# Sequence changes in a minibinder against a Prevotella lipocalin-like protein

The target was a lipocalin-like domain-containing protein from Prevotella.

Target sequence: MKHTKLLFLLIAALAFASCGSDEPRYADPEAHEKTVKLNEQYGPLMVGTWHYENISDTQRYFECLTFQADGTLTGMCKWQTRKPVTIDGEQRYTDWEDVELSGTFTGTWQLRYWSPEGNSGEKRNCLQLTATYDDADRDYMAYSCALTFAYADATTLRIQGYYVKDPDGWINYQRGEVEPSF

Starting binder sequence: GKQEMIELLKELVEEAREKGGFISPLWVVPFEELENMSERVLRARLRIYFRVLGKDIPEEYKGDN

Predicted structure:
Amino acid sequence: MKHTKLLFLLIAALAFASCGSDEPRYADPEAHEKTVKLNEQYGPLMVGTWHYENISDTQRYFECLTFQADGTLTGMCKWQTRKPVTIDGEQRYTDWEDVELSGTFTGTWQLRYWSPEGNSGEKRNCLQLTATYDDADRDYMAYSCALTFAYADATTLRIQGYYVKDPDGWINYQRGEVEPSF
Amino acid sequence: GKQEMIELLKELVEEAREKGGFISPLWVVPFEELENMSERVLRARLRIYFRVLGKDIPEEYKGDN
Repeated sequence: MKHTKLLFLLIAALAFASCGSDEPRYADPEAHEKTVKLNEQYGPLMVGTWHYENISDTQRYFECLTFQADGTLTGMCKWQTRKPVTIDGEQRYTDWEDVELSGTFTGTWQLRYWSPEGNSGEKRNCLQLTATYDDADRDYMAYSCALTFAYADATTLRIQGYYVKDPDGWINYQRGEVEPSF
Repeated sequence: GKQEMIELLKELVEEAREKGGFISPLWVVPFEELENMSERVLRARLRIYFRVLGKDIPEEYKGDN
């Protein structure tokens, strides 16, 4: 069940730390080799703090993620929405309200070459994430996801986000810790 | 029930994708994982997508039960 996914992440993290030739546990050696190369190239560049902000007339979102070398993830998001309303024939908006997902969270991250969809999808470079809210009243909102990964460099982490307005669904996180503009 | 919430969530997710609405990729869950979510988690996800789409949250989903 949900512990099975956490167990797979721990096993995969141990496999990342292993350089021994006597560990033939990989069902797909080519995918394992690509995962090793992916982590050699980008693992150190992932380490650090990244942020992303997106603001529209009805939504504003800020996210700050910290990736540590040991595979831990900490982060926070601030997400607010408002609704259009008509008052005396004029278009206006309600006050901004926090979405219940705003808060701090802790989890894991991993770069992995695989197909998150299993056999029905194509294998590709992915950033795999888990997260659980630090607030004990909300720890039930744990999640996991695997996002197509393009690159990370000194300034930018580029991943494919399913729900962004870019026709290809790409998001650029910027390196550094900043405060939300709202 | 649970299956109805899953189907509704899939519909809202697809509507949000088509409209290009904002949502962080951290909050997207593969559809095959929805069967493993508790009803409490599904209700919270439904509320989020109703808000993302600018829709009123149906009364049955305003709570965690």

All structures, and the effect of every change, were inferred from predictions rather than measured.

## 1. R51Q

Arg51, in the binder's third helix, lay at the edge of contact with target residues Thr81, Asp98 and Val99. With R51Q the design ranked far higher and became the template, the best design so far and the basis for further changes. Gln51 packed against Thr81 and Val99 and formed hydrogen bonds to Thr81 and the Asp98 backbone. The shorter, neutral amide probably matched these polar groups better than a long, charged side chain.

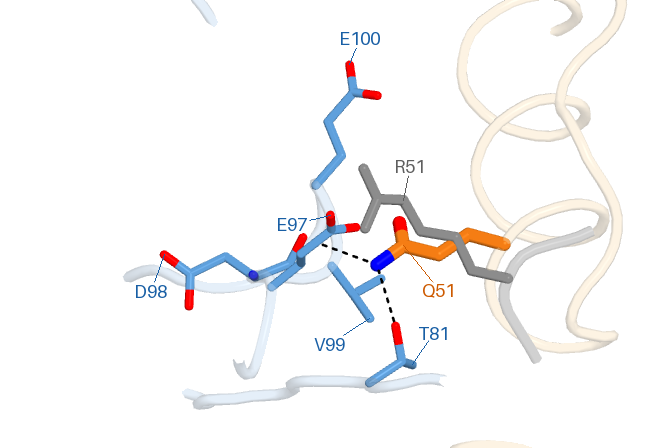
R51Q beside target Thr81, Asp98 and Val99, with the old side chain in gray, the new one in orange and target residues in blue. Here and below, any dashes link polar atoms that lie close in one sampled model; some don't hold up in repeat predictions, and the text doesn't count them.

## 2. F31W

F31W enlarged a ring in the binder's second helix, where Phe31 rested on target Tyr163 and hydrogen-bonded to it through the backbone. The ranking hardly moved, and the template was kept. Trp31 only grazed Tyr163, and the backbone hydrogen bonds from binder Val29 and Val52 to target Tyr163 and Gln59 disappeared, apparently at little cost.

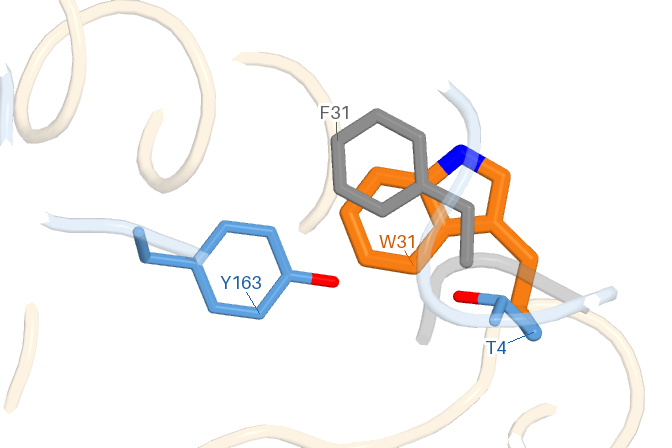
F31W shown with target Tyr163 and Thr4.

## 3. E18S

In the binder's first helix, E18S shortened a glutamate that made only glancing contact with target Lys165. Predicted binding was essentially unchanged, so Glu18 stayed. Ser18 found no lasting partner on the target, which suggested that the opposite charges at this edge had contributed little.

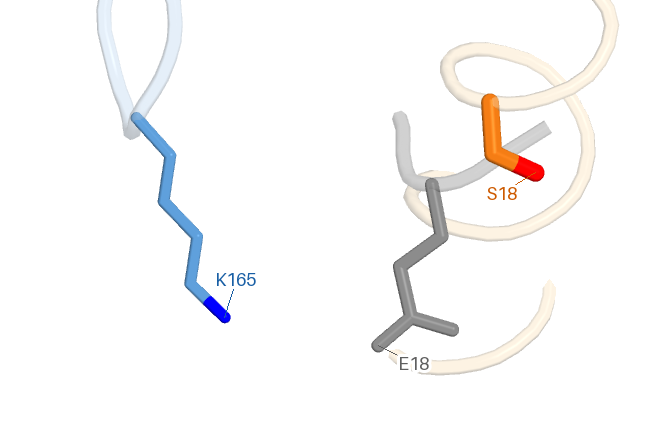
E18S shown with target Lys165.

## 4. F31Y and E32F

This step paired F31Y with E32F in the second helix. Binder Phe31 had lain against target Tyr163, while Glu32 had just reached target Glu117. The variant ranked about level with the template and was not carried forward. Phe32 packed against target Pro116 and Glu117, but Tyr31 scarcely met Tyr163, and binder Val52 lost its backbone hydrogen bond. Gains and losses may have cancelled, or neither may have mattered much.

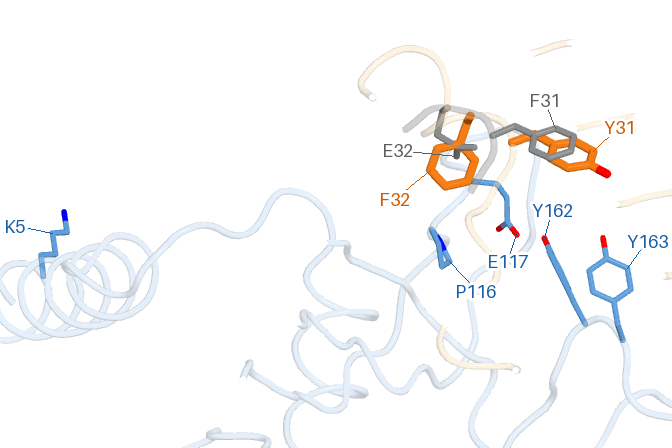
F31Y and E32F with target Pro116, Glu117, Tyr162 and Tyr163.

## 5. S24M and R40Q

S24M replaced a binder loop serine that hydrogen-bonded to target Tyr61 and packed against Tyr61 and Trp79, while R40Q replaced a third-helix arginine resting on target Tyr140. Together they left the ranking about where it was, and neither was adopted. Met24 touched both aromatic rings without the hydrogen bond, and Gln40 largely withdrew from Tyr140. Methionine's nonpolar surface may have compensated for the missing bond, although the two changes were not separated.

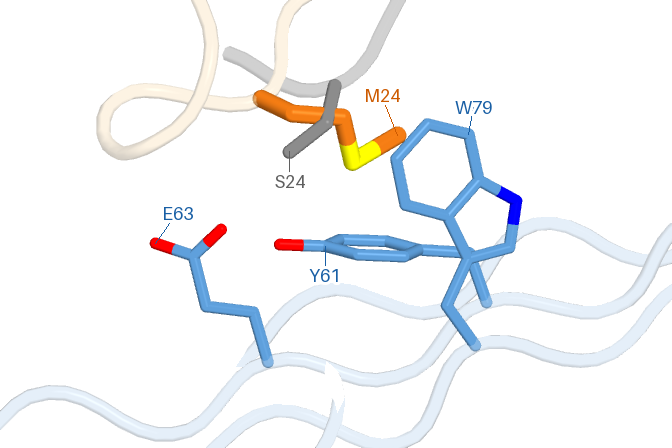
S24M among target Tyr61, Glu63 and Trp79.

## 6. R47I

Arg47 in the binder's third helix formed a salt bridge with target Glu100, and R47I substituted a branched hydrocarbon. Predicted binding was far weaker, so the arginine was retained. The variant could not be placed on the target with confidence, leaving its contacts unknown. Isoleucine cannot pair with a carboxylate, which made the loss of the salt bridge a likely cause.

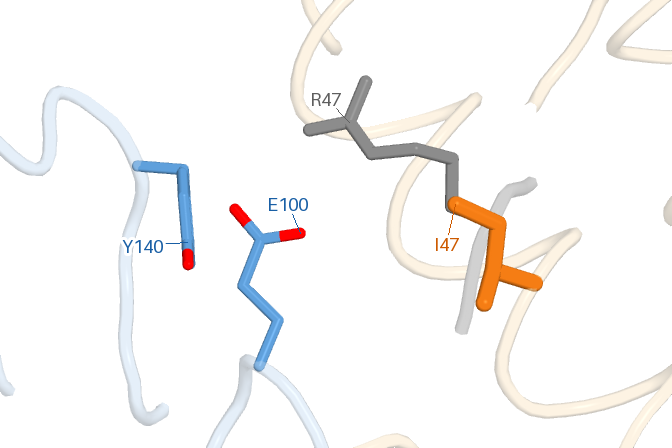
R47I shown with target Glu100 and Tyr140.

## 7. P25F and V52N

P25F altered a binder loop proline that sat against target Ile171. It came with V52N, at a third-helix valine that packed against target Trp79 and made a backbone hydrogen bond to Gln59. The pair ranked far lower and was set aside. No reliable binding arrangement emerged. Phenylalanine could have crowded the site or relaxed a loop held by proline, and asparagine could have weakened nonpolar packing, but neither change could be singled out.

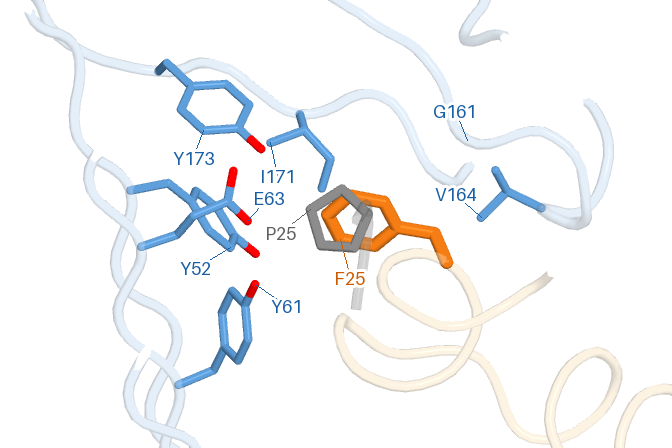
P25F laid onto the template's pose, with target Tyr52, Tyr61, Ile171 and Tyr173.

## 8. G54E

G54E added an acidic side chain in the loop after the binder's third helix, where Gly54 brushed target Lys83. The design ranked lower, and the template stood. Glu54 only skimmed target Thr58 and Pro84 and made no salt bridge. Farther away, binder Trp27 lost contact with target Cys77, Tyr133 and Tyr143, while binder Val28 gained target Leu147. The binder may have shifted, but the local contacts did not explain the decline.

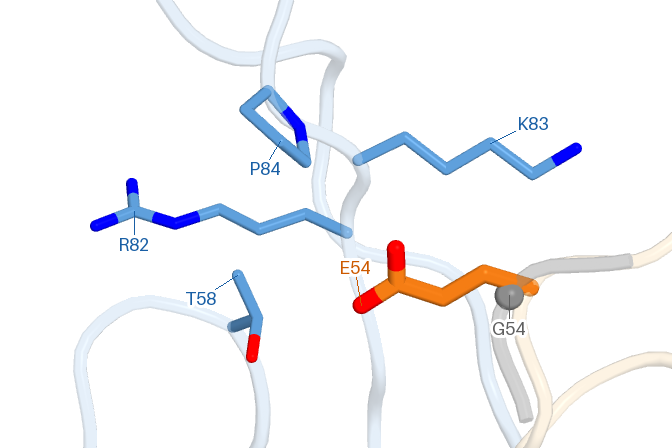
G54E shown with target Thr58, Arg82, Lys83 and Pro84.

## 9. R17F and V52M

R17F and V52M were made together. Arg17, in the binder's first helix, had packed against target Tyr163 and made a backbone hydrogen bond to Lys165, and binder Val52 had contacted target Trp79 and Gln59. The result ranked worse and was dropped. Met52 preserved the valine's contacts, whereas Phe17 made only marginal contact with target Tyr163 and Val164. Binder Pro25 and Leu26 gained contacts with target Leu147 and Tyr143, respectively. The loss of the Arg17 contacts was a plausible cause, though methionine's greater length may also have counted.

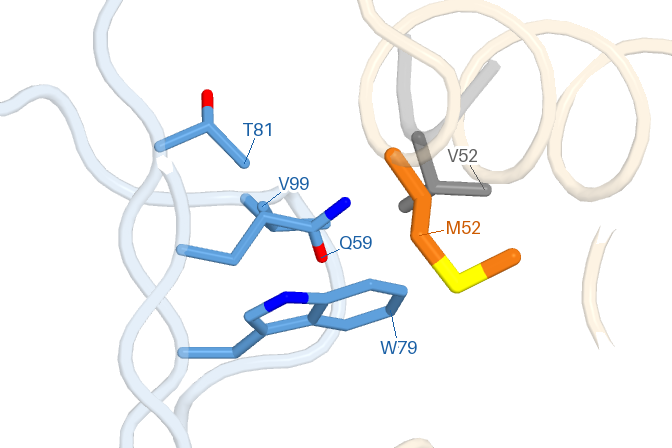
V52M among target Gln59, Trp79, Thr81 and Val99.

## 10. V52F

V52F, made alone, put an aromatic ring in place of the binder valine beside target Trp79 and Gln59. This variant ranked far worse than the template, which kept Val52. Its position on the target was too uncertain for contacts to be assigned. A rigid ring was probably too bulky here, and a preference for a compact nonpolar residue would also fit the paired changes in steps 7 and 9.

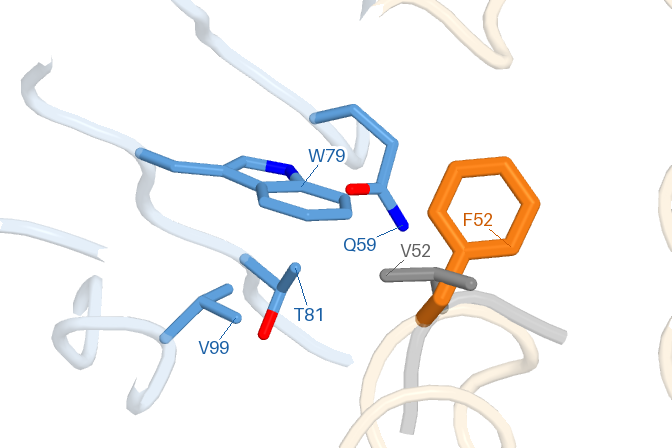
V52F among target Gln59, Trp79, Thr81 and Val99.

## 11. V28Q and A44M

V28Q changed a binder loop valine that leaned on target Tyr163, and A44M extended a third-helix alanine that touched target Met141. Predicted binding was stronger, and both changes entered the template. Gln28 lay along target Gly161, Tyr162 and Tyr163 and hydrogen-bonded to the backbone of both tyrosines. Met44 kept the Met141 contact, while binder Trp27 lost target Cys77 and Tyr133. The new hydrogen bonds offered a likely explanation, but this step could not divide the credit.

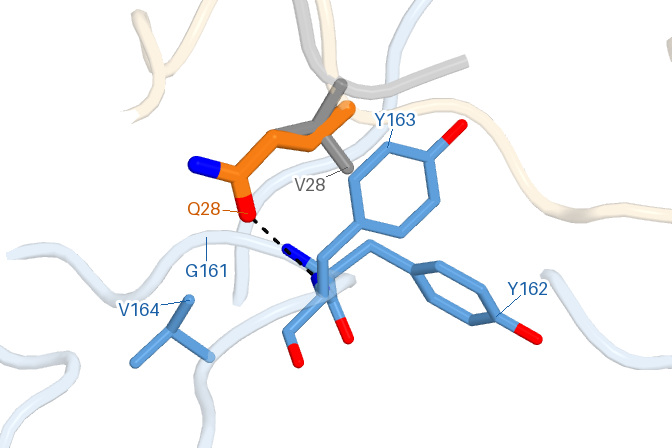
V28Q beside target Gly161, Tyr162, Tyr163 and Val164.

## 12. Q28S

Q28S shortened the binder glutamine that spanned the target loop from Gly161 to Tyr163. The design ranked lower, so Gln28 remained. Ser28 touched target Cys145 and Tyr162 and still bonded to the Tyr162 backbone, but no longer reached Gly161 or Tyr163. Contacts also shifted elsewhere, with binder Met44 leaving target Met141. Polarity alone seemed insufficient at this position, where glutamine's length probably allowed it to engage more of the loop.

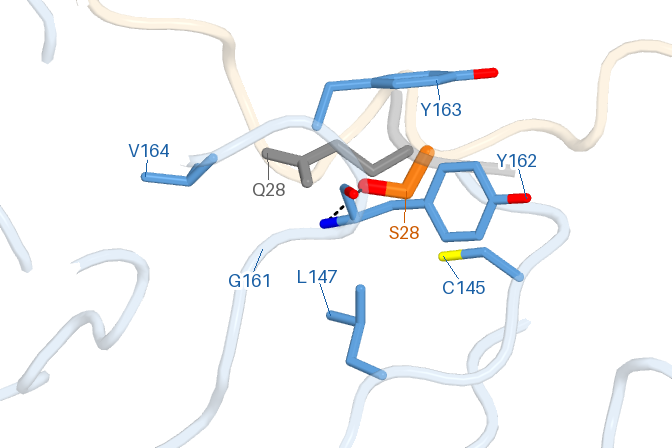
Q28S with target Cys145, Gly161, Tyr162 and Tyr163.

## 13. G54Y

Binder Gly54, still only just within reach of target Lys83, received an aromatic side chain through G54Y. There was no appreciable change in rank, and the glycine was kept. Tyr54 made no persistent target contact, although binder Leu26 rearranged its packing and Gln28 lost its bond to the target Tyr163 backbone. Since a large residue was tolerated, the earlier penalty for glutamate may have reflected charge more than size, though the templates differed.

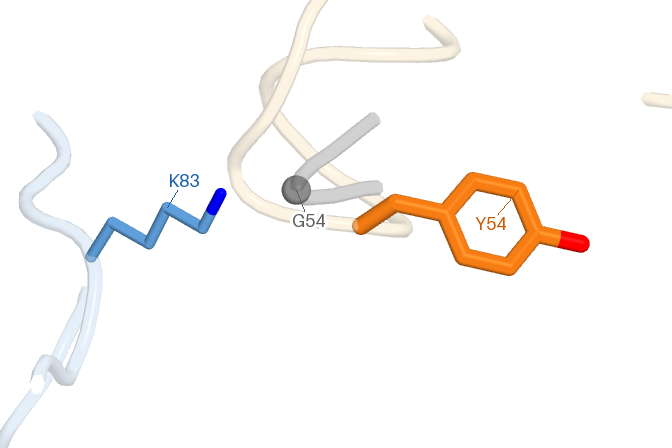
G54Y shown with target Lys83.

## 14. L26H and Q51K

L26H replaced a binder loop leucine lodged against target Glu63, Phe105 and Tyr143, and Q51K replaced the glutamine bonded to target Thr81 and the Asp98 backbone. Predicted binding became far weaker, and both changes were discarded. His26 contacted target Tyr61, Cys77, Leu101, Ala142 and Tyr143, while Lys51 gave up the hydrogen bonds and formed a salt bridge with target Glu100. A polar ring in largely nonpolar surroundings may have been costly, as may the return of a positive residue at position 51.

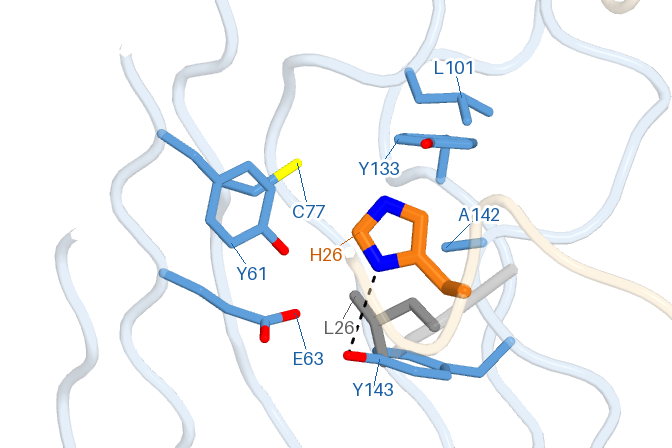
L26H among target Tyr61, Glu63, Cys77, Leu101, Ala142 and Tyr143.

## 15. W27L

Trp27 in the binder loop packed against target Trp79 and Leu101, and W27L reduced its bulk. The variant ranked far better and became the template. Leu27 held the same two partners. Binder Leu26 gained target Cys77, Arg40 formed a salt bridge with target Asp139, and Met44 moved from target Met141 to Tyr140. Leucine probably supplied enough nonpolar contact while letting the surrounding interface settle more comfortably than the indole ring had.

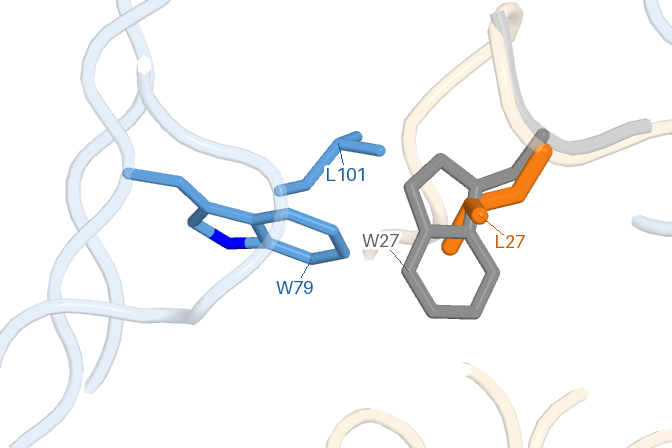
W27L beside target Trp79 and Leu101.

## 16. L26M

L26M exchanged one nonpolar binder residue for another at the site lined by target Glu63, Cys77, Phe105 and Tyr143. The two designs ranked about equally, and Leu26 stayed. Met26 left Glu63, kept the other partners and added target Leu101 and Ala142. The site appeared to accept either hydrophobic shape, with no evident benefit from the wider contact.

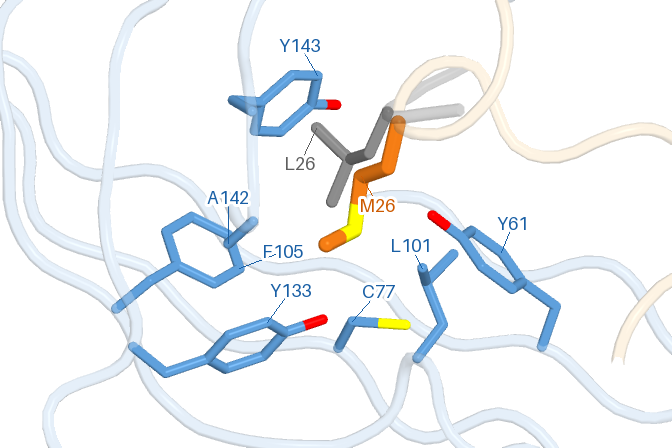
L26M among target Cys77, Leu101, Phe105, Ala142 and Tyr143.

## 17. S24N

S24N placed an amide at binder Ser24, which hydrogen-bonded to target Tyr61 and packed against Tyr61 and Trp79. The design ranked far lower and was not retained. Asn24 still touched both rings but made no hydrogen bond, and binder Ile23 and Gln28 lost their packing against target Tyr163. Size alone was an unlikely cause, given the tolerance of methionine in step 5. More plausibly, an unpaired polar group was unfavorable among the aromatic rings.

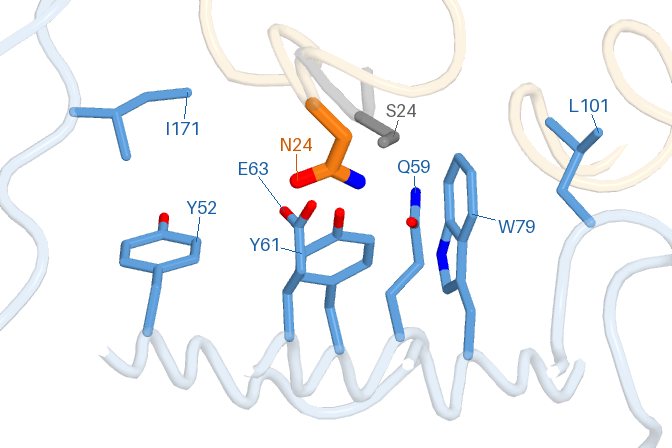
S24N with target Tyr52, Gln59, Tyr61, Glu63 and Trp79.

## 18. S24A

S24A removed the hydroxyl from the same binder serine, next to target Tyr61 and Trp79. Predicted binding was weaker, and the template kept Ser24. Ala24 packed against both rings without the hydrogen bond, while binder Phe22 and Pro25 lost target Trp79 and Leu147, respectively. The bond therefore seemed useful. Alanine presumably avoided the cost of asparagine's unpaired amide but lacked the surface with which methionine may have compensated.

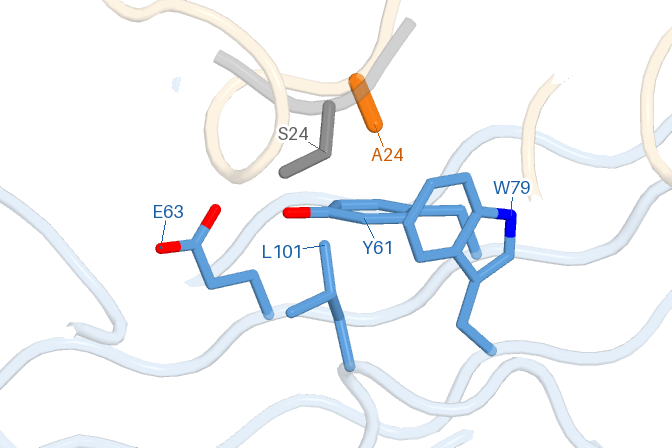
S24A among target Tyr61, Glu63, Trp79 and Leu101.

## The final design and what the target favored

The best design was that of step 15, carrying W27L, V28Q, A44M and R51Q. It ranked far higher than the starting design, and its interface was predicted with confidence.

Final binder sequence: GKQEMIELLKELVEEAREKGGFISPLLQVPFEELENMSERVLRMRLRIYFQVLGKDIPEEYKGDN

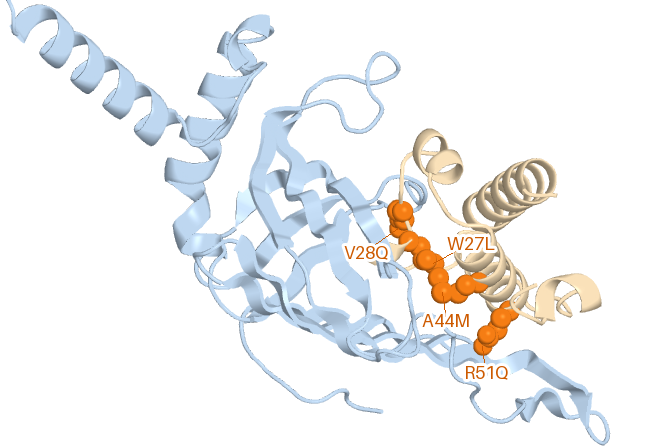
The whole final complex, with the target in pale blue, the binder in pale orange and the side chains that differ from the start as orange spheres.

Much of the modelled interface was carried by the binder loop from Phe22 to Pro30. Here the predictions favored serine at position 24 to bond with target Tyr61, leucine or methionine at 26, and leucine over tryptophan at 27, against target Trp79 and Leu101. At position 28 they favored a glutamine long enough to reach the backbone of target Tyr162 and Tyr163. Binder Pro25 rested on target Leu147 and Ile171, while binder Val13, Arg17, Ile23 and Phe31 gathered around target Tyr163.

Along the binder's third helix, the predictions favored arginine at 47 opposite target Glu100, a neutral glutamine at 51 for target Thr81 and the Asp98 backbone, and a compact valine at 52 against target Trp79. Binder Arg40 and Met44 covered target Tyr140, although neither was varied alone.

The single changes to avoid, according to the predictions, were asparagine or alanine at 24, serine at 28, isoleucine at 47, phenylalanine at 52 and glutamate at 54. Phenylalanine at 17 or 25, histidine at 26, lysine at 51 and asparagine or methionine at 52 were disfavored only as parts of pairs. Overall, the predictions favored moderately sized nonpolar side chains and polar groups with a partner in reach over added aromatic bulk.